Scientist: This site mixes greasy side chains on strands with charged and polar groups nearby. How does a binder cover the first while finding partners for the second? The target is a DUF4437 domain-containing protein from Gammaproteobacteria, and the binder is a nanobody, numbered sequentially rather than by an antibody scheme.

Target: MKKFILLIASIIFSQALHAADDIKSVVLKEEKKQFVTVMDPIQFADVYGDASTKSYGRFGKFPANFETPMHVHSHGYRAIVVKGLMTNPFGDEKNAPVMKPGSFWSVKAGDNHKTACVSDVSCEFFVYSEHSFDFKVVDEK

Starting nanobody: QLQLVESGGGLVQAGGSMRLSCAASRNVIDDEMGWHRQAPGKQRELVAKIYDGKTYYADSVKGRFTISRDNTKNTVYLQMNSLKVEDTAVYYCAAVEFKSMNPYWGQGTQVTVSS

In silico complex, binder last:
Amino acid sequence: MKKFILLIASIIFSQALHAADDIKSVVLKEEKKQFVTVMDPIQFADVYGDASTKSYGRFGKFPANFETPMHVHSHGYRAIVVKGLMTNPFGDEKNAPVMKPGSFWSVKAGDNHKTACVSDVSCEFFVYSEHSFDFKVVDEK
Amino acid sequence: QLQLVESGGGLVQAGGSMRLSCAASRNVIDDEMGWHRQAPGKQRELVAKIYDGKTYYADSVKGRFTISRDNTKNTVYLQMNSLKVEDTAVYYCAAVEFKSMNPYWGQGTQVTVSS
Repeated sequence: MKKFILLIASIIFSQALHAADDIKSVVLKEEKKQFVTVMDPIQFADVYGDASTKSYGRFGKFPANFETPMHVHSHGYRAIVVKGLMTNPFGDEKNAPVMKPGSFWSVKAGDNHKTACVSDVSCEFFVYSEHSFDFKVVDEK
Repeated sequence: QLQLVESGGGLVQAGGSMRLSCAASRNVIDDEMGWHRQAPGKQRELVAKIYDGKTYYADSVKGRFTISRDNTKNTVYLQMNSLKVEDTAVYYCAAVEFKSMNPYWGQGTQVTVSS
């Protein structure tokens, strides 16, 4: 009697996971932005996605001369300055560049940073990520 | 994910009262809850909000409107008294999830105040 050894080949399906394309065709005119205070005095105006669970893009607004506490995010983001003058110092950075409208910055997950509006007029930026957003204040010691 | 569903809107005569309800799909005790309204041709405006027992009211509704919440039912209310024609709007329930700095919106309920 010949013994048949049944080799079960485990096909590891290692497809690169393609995130569903959540981008929709949209035009949002300046006057149609709907800013909501999400953590006083920080405001966001949503454009696409869902920052709590999915990829997102939204406008942020800071009042003049406002700085966040030191904080981190579980996921990184990218941002572009739209109005005002901003800084984004990382860690103990003392002389962070002043960003004019059209400037870009990004934050890696876990990087301690602050974000500030350093102009005497309010600042606006567009922030986007392929991942959800959170905000965790870091105790300074 | 959070879903918000408003109810209680409709037609009311000036000087009358109406109570709006907002049912949340999860516990919202840690969220800031609020009501916004949008009149025809106008931008959406904050009407009232509540977080951690503290309330805020727009000047146009102070003394006439009361926001409250029942956390055991995941429900937020807006009691509207002494209604005026200028209170006519679509009223939206909103929640702010502070962890994500993300607002959530209901679909809105129409309130029409007739003279």

Colleague: All the structures and outcomes here are predictions, untested by experiment. The starting nanobody, our first working design, meets the site mainly through its CDR3 loop.

Scientist: Which better describes the design with Glu97 to Asn and Met101 to Ile: a stronger binder or a weaker one?

Colleague: A much weaker one, as predicted. The binder's Glu97 only grazes target Ser52, but Met101 nestles among target Val38, Met39, Ile42, Phe44, Phe133 and Phe135. Branched isoleucine may fit that hydrophobic cluster poorly, though the design has no reliable pose and neither mutation is isolated.

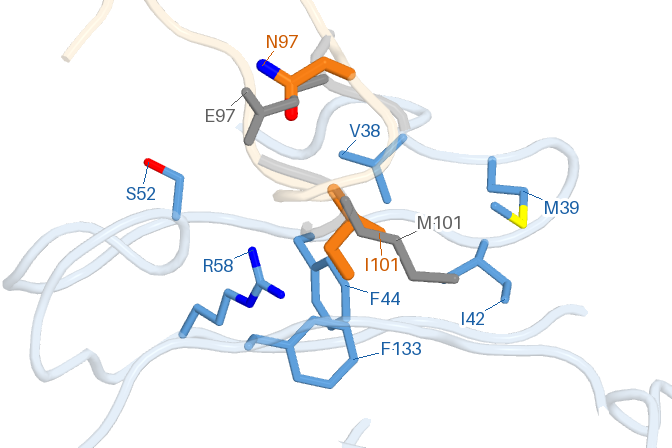
Met101 to Ile and Glu97 to Asn overlaid on the earlier pose, with old side chains gray, new ones orange and target residues, including Met39 and Phe44, blue. Throughout, dashed lines are the polar contacts of just the one model drawn; some don't hold up in repeat predictions, and the text doesn't count them.

Scientist: Were the binder to carry Val96 to Tyr and Glu97 to His, how would it fare?

Colleague: Likely far worse. The binder's Val96 rests against target Val38, where tyrosine may be too bulky. Without a dependable pose, that remains a guess, and histidine could share the blame.

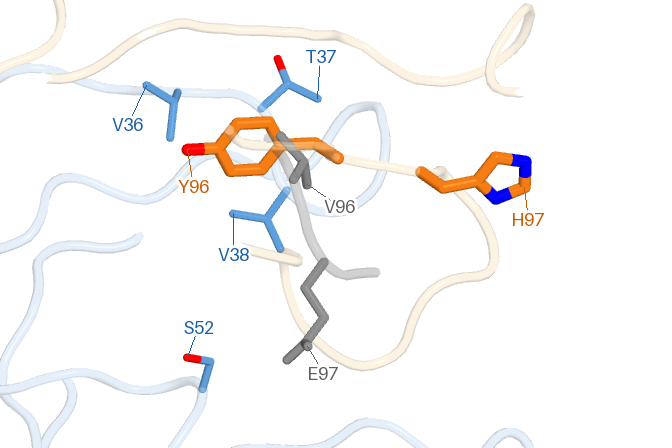
Val96 to Tyr and Glu97 to His near target Val36, Val38 and Ser52.

Scientist: Weaker or stronger: Ser100 to Pro with Asn102 to Arg?

Colleague: Much weaker in the prediction, with no convincing placement. The binder's Ser100 hydrogen-bonds through its backbone to target Arg58, and Asn102 bonds to target Asp50 and the Ala51 backbone. Proline may distort the loop, while arginine may crowd the site or repel Arg58.

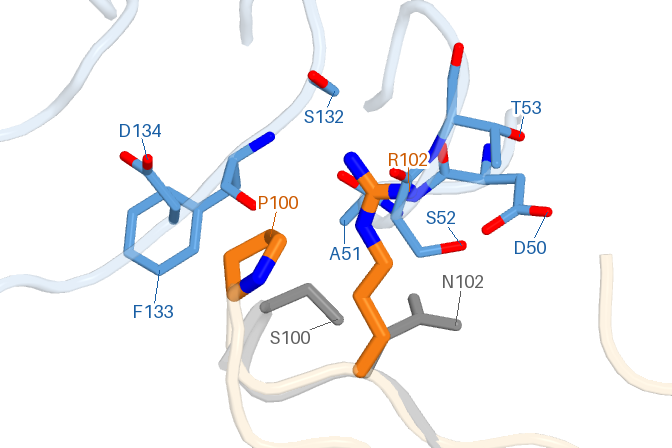
Ser100 to Pro and Asn102 to Arg overlaid on the earlier pose, near target Asp50, Ala51 and Ser52.

Scientist: Do Phe98 to Lys and Asn102 to Arg make a better or a worse binder?

Colleague: A far worse one is expected, again without a trustworthy pose. Lysine puts charge where the binder's Phe98 covers target Val38 and Met39, which seems unfavorable, but the arginine could also be responsible.

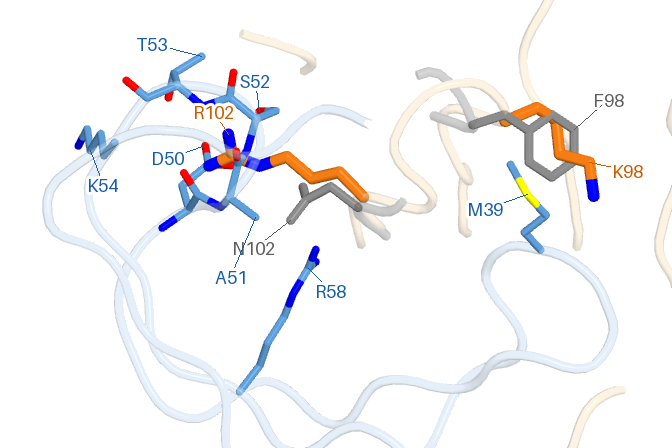
Phe98 to Lys and Asn102 to Arg overlaid on the earlier pose, near target Met39, Asp50 and Arg58.

Scientist: Which describes Val96 to Ile, Glu97 to Asp and Phe98 to Leu together: stronger or weaker?

Colleague: Stronger, as modelled, and this becomes the working design. Ile96 keeps the packing on target Val38, Asp97 still skims target Ser52, and Leu98 only brushes the Val38 and Met39 that phenylalanine covered. Elsewhere, binder Pro103 leaves Val38, while binder Arg44 and Tyr104 gain hydrogen bonds to target Gln34 and Asp50, respectively. The nanobody may settle better overall, but no single mutation can take the credit.

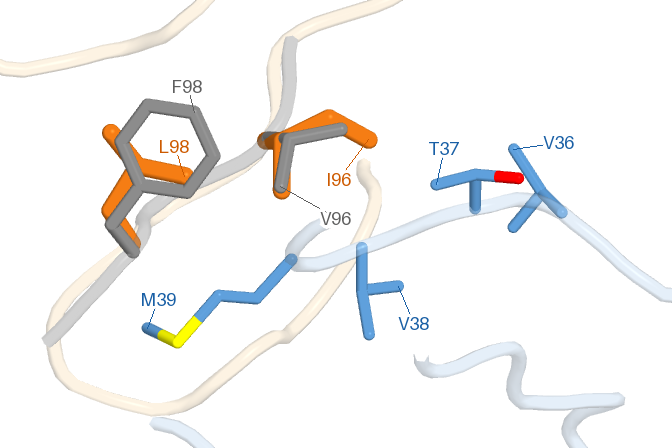
Val96 to Ile and Phe98 to Leu beside target Val38 and Met39.

Scientist: How would that design fare with Tyr56 to Lys and Asn102 to Thr?

Colleague: Likely better, so both carry forward. Asn102 lies against target Ala51 and bonds to its backbone, whereas Thr102 hydrogen-bonds to target Arg58. A hydroxyl is a plausible partner for arginine. Binder position 56, in CDR2, has no lasting contact either way, though it could contribute indirectly.

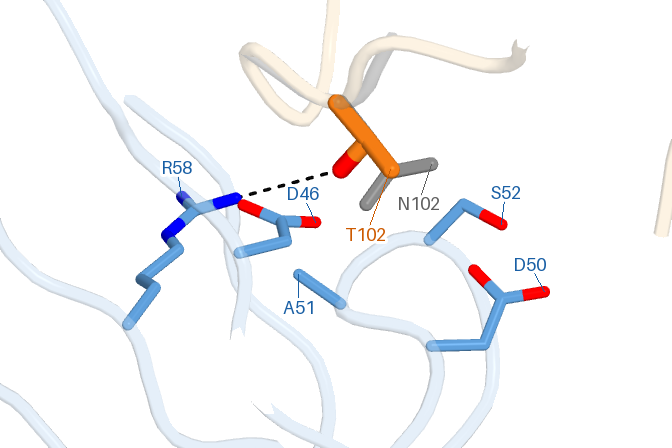
Asn102 to Thr among target Asp50, Ala51, Ser52 and Arg58.

Scientist: Weaker or stronger: Glu32 to Asp, Leu98 to Thr and Ser100 to Thr?

Colleague: Predicted weaker. Thr100 still meets target Ser52 but loses the backbone bond to target Arg58, and binder positions 32 and 98 shed faint contacts. Binder Thr102 and Tyr104 lose their bonds to Arg58 and Asp50. Gains, including a bond from binder Gln43 to the target's Glu31 backbone, apparently fail to compensate.

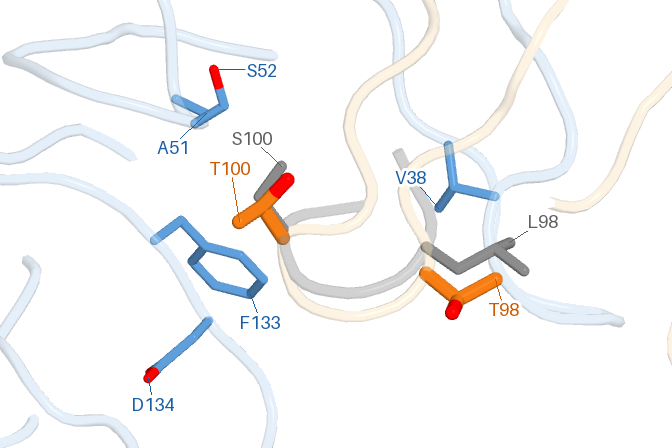
Ser100 to Thr and Leu98 to Thr near target Val38, Ser52 and Phe133.

Scientist: Do Leu98 to Val and Met101 to Tyr improve the binder or worsen it?

Colleague: They are expected to worsen it. Val98 loses leucine's light touch on target Val38 and Met39, while Tyr101 keeps methionine's partners. The contacts explain little here, though a rigid, hydroxyl-bearing ring may suit the cluster less well.

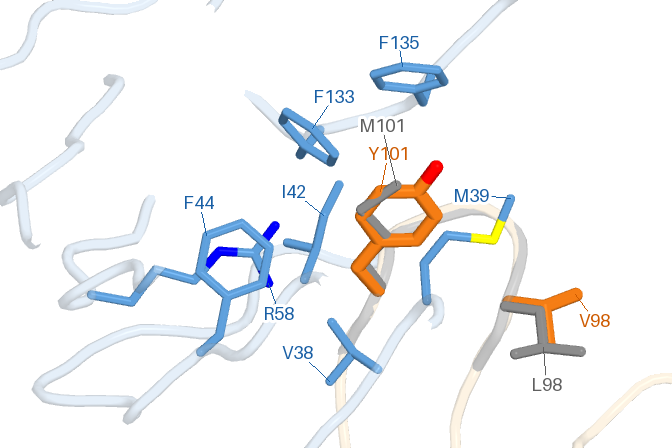
Met101 to Tyr and Leu98 to Val near target Met39, Phe44 and Phe135.

Scientist: Is the design with Met101 to Gln and Thr102 to Ser a stronger or a weaker binder?

Colleague: A far weaker one by prediction, and its placement is uncertain. Glutamine has roughly methionine's length, but burying its amide among the target's phenylalanines is probably costly. Serine keeps a hydroxyl, although its separate effect is unknown.

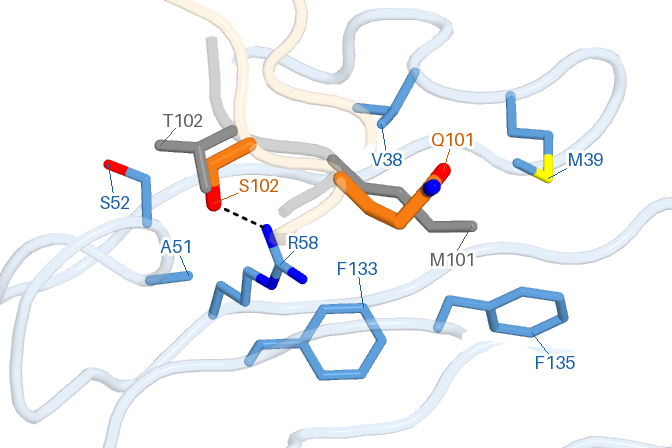
Met101 to Gln and Thr102 to Ser near target Arg58, Phe133 and Phe135.

Scientist: Were it to carry Asp97 to Glu, Pro103 to Tyr and Tyr104 to Phe, how would the working design fare?

Colleague: Likely far worse. Phe104 lacks the hydroxyl, and the bonds to target Asp50 and Ser52 disappear. Tyr103 keeps proline's contacts with target Val36 and Val38 but loses Asp46, and binder Trp105 leaves Val36. These losses may outweigh gains such as binder Gln1 bonding to Asp50.

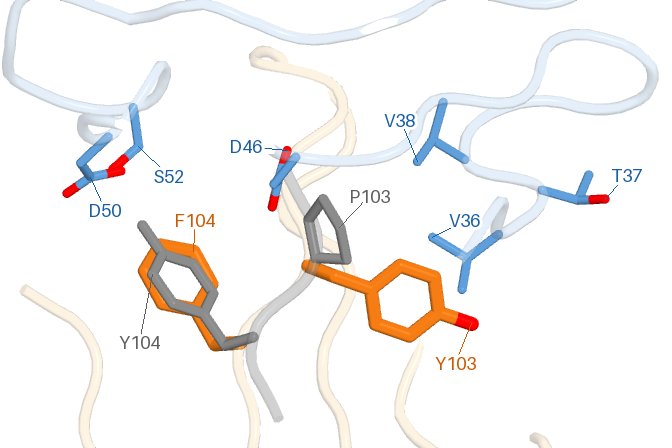
Pro103 to Tyr and Tyr104 to Phe near target Val36, Asp46 and Asp50.

Scientist: Weaker or stronger: Asp97 to Glu with Ser100 to Ile?

Colleague: Weaker, as computed. Glu97 makes no persistent contact. Ile100 reaches target Asp134 as well as Ser52, but gives up the backbone bond to target Arg58. Binder Thr102 and Tyr104 again lose their bonds to Arg58 and Asp50, suggesting that bulk at 100 shifts the loop.

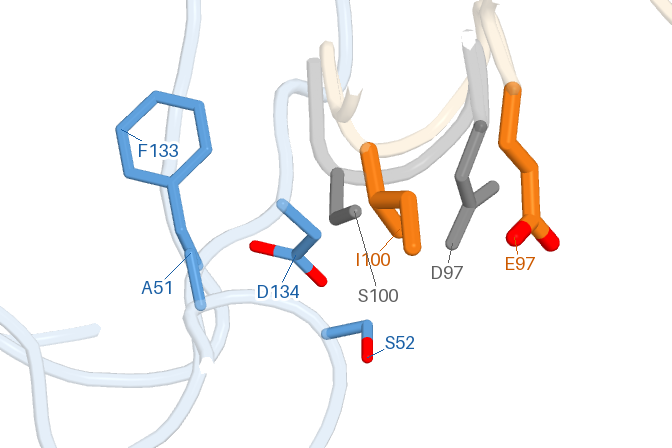
Ser100 to Ile and Asp97 to Glu near target Ser52 and Asp134.

Scientist: Would Lys99 to Tyr, Met101 to Trp and Thr102 to Trp make it better or worse?

Colleague: Far worse, the prediction says, with no credible pose. Binder Lys99 only skirts target residues 133 to 135, but Met101 occupies the hydrophobic cluster and Thr102 bonds to target Arg58. There is probably too little room for all these rings.

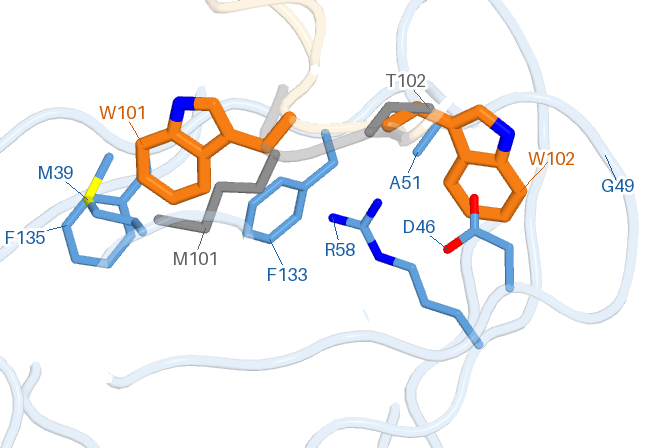
Met101 to Trp and Thr102 to Trp overlaid on the earlier pose, near target Met39, Arg58 and Phe135.

Scientist: Which fits Lys99 to Arg with Ser100 to Gln: stronger or weaker?

Colleague: Weaker, as modelled. Arg99 and Gln100 gain bonds to the target backbone at Phe135 and Ser52, respectively. However, Arg99 sits near target Lys136, which may repel it. Position 100 also loses its bond to target Arg58, and binder Tyr104 lets go of target Asp50.

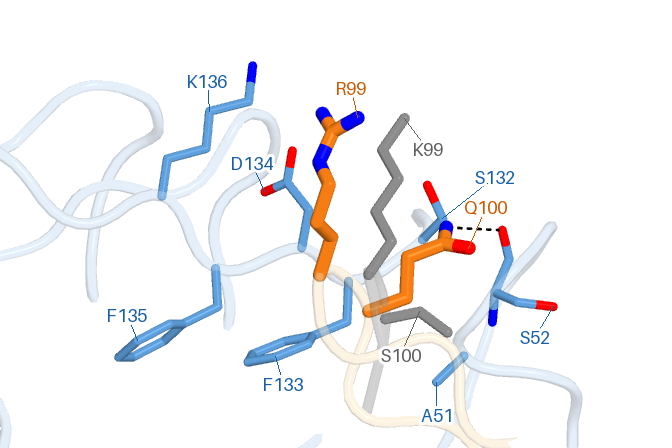
Ser100 to Gln and Lys99 to Arg near target Ser52, Phe135 and Lys136.

Scientist: How would the binder fare with Asp31 to Leu and Asp97 to Glu?

Colleague: Likely better, and this becomes the working design. Binder position 31, in CDR1, has no stable contact before or after, and either acid at 97 just grazes target Ser52. Binder Thr102 gains a bond to the Ser52 backbone, which may help, but the mutated residues' own contacts don't explain the gain.

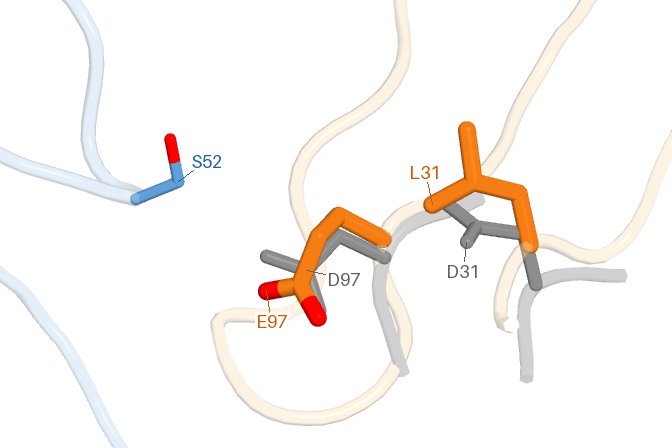
Asp97 to Glu and Asp31 to Leu, shown with target Ser52.

Scientist: Weaker or stronger: Leu31 to Asp, Leu98 to Phe and Lys99 to Gly?

Colleague: Predicted much weaker. Phe98 presses more firmly on target Val38, and Gly99 gains a backbone bond with target Phe135. Yet binder Arg44 and Ile96 lose packing on target Gln34 and Val36, and Thr102 loses its Ser52 bond. Glycine may loosen the loop, though the contacts hardly account for so large a drop.

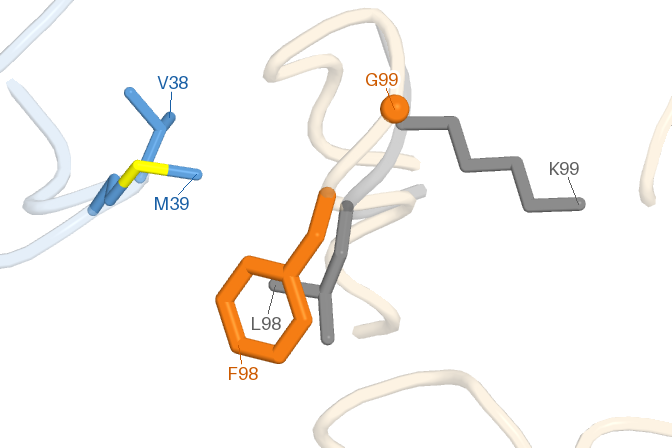
Lys99 to Gly and Leu98 to Phe, shown with target Val38 and Met39.

Scientist: Do Val28 to Ile and Thr102 to Asn give a better or a worse binder?

Colleague: A worse one is predicted. Neither residue at 28 holds a target contact. Asn102 trades bonds to target Ser52 and Arg58 for bonds to Asp50 and Ala51. Binder Lys99 and Met101 gain contacts, while Ile96 leaves target Val36. Together with the earlier opposite swap, this suggests threonine suits 102 better, although neither design isolates it.

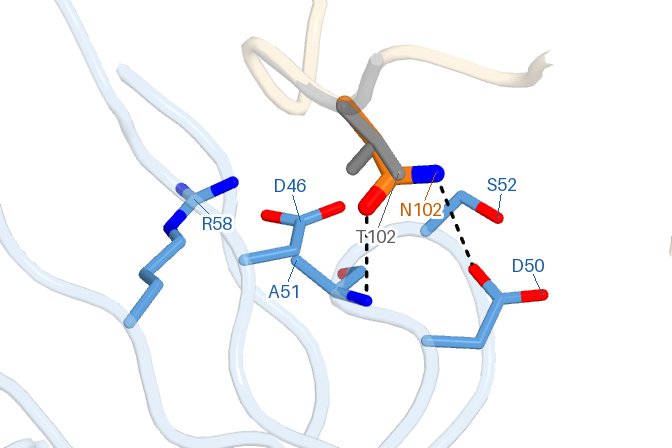
Thr102 to Asn among target Asp50, Ala51, Ser52 and Arg58.

Scientist: Which design comes out best overall?

Colleague: The one carrying Asp31 to Leu, Tyr56 to Lys, Val96 to Ile, Phe98 to Leu and Asn102 to Thr, with Glu97 restored. It is predicted to bind far better than the start, with moderate confidence in the interface.

Final nanobody: QLQLVESGGGLVQAGGSMRLSCAASRNVIDLEMGWHRQAPGKQRELVAKIYDGKTKYADSVKGRFTISRDNTKNTVYLQMNSLKVEDTAVYYCAAIELKSMTPYWGQGTQVTVSS

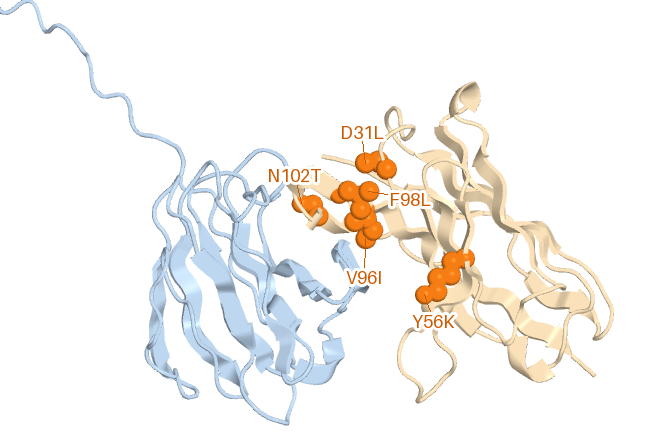
The final complex, with the target pale blue, the binder pale orange and side chains that differ from the start as orange spheres.

Scientist: So what does this target want from a binder?

Colleague: The predictions favor flexible, nonpolar methionine at binder position 101, against target Val38, Met39, Phe44, Phe133 and Phe135, with binder Ile96, Pro103 and Trp105 covering target Val36. On the polar side, they favor small Ser100 and Thr102 engaging target Ser52 and Arg58, Tyr104 bonding to target Asp50 and Ser52, and framework Arg44 reaching target Gln34.

They disfavor polar, branched or aromatic replacements at 101, proline or larger residues at 100, bulky ones at 96 and 102, and loss of the hydroxyl at 104. Because the mutations come in groups, these are inferences, but added contacts repeatedly fail to pay when the bonds around target Arg58 are disturbed.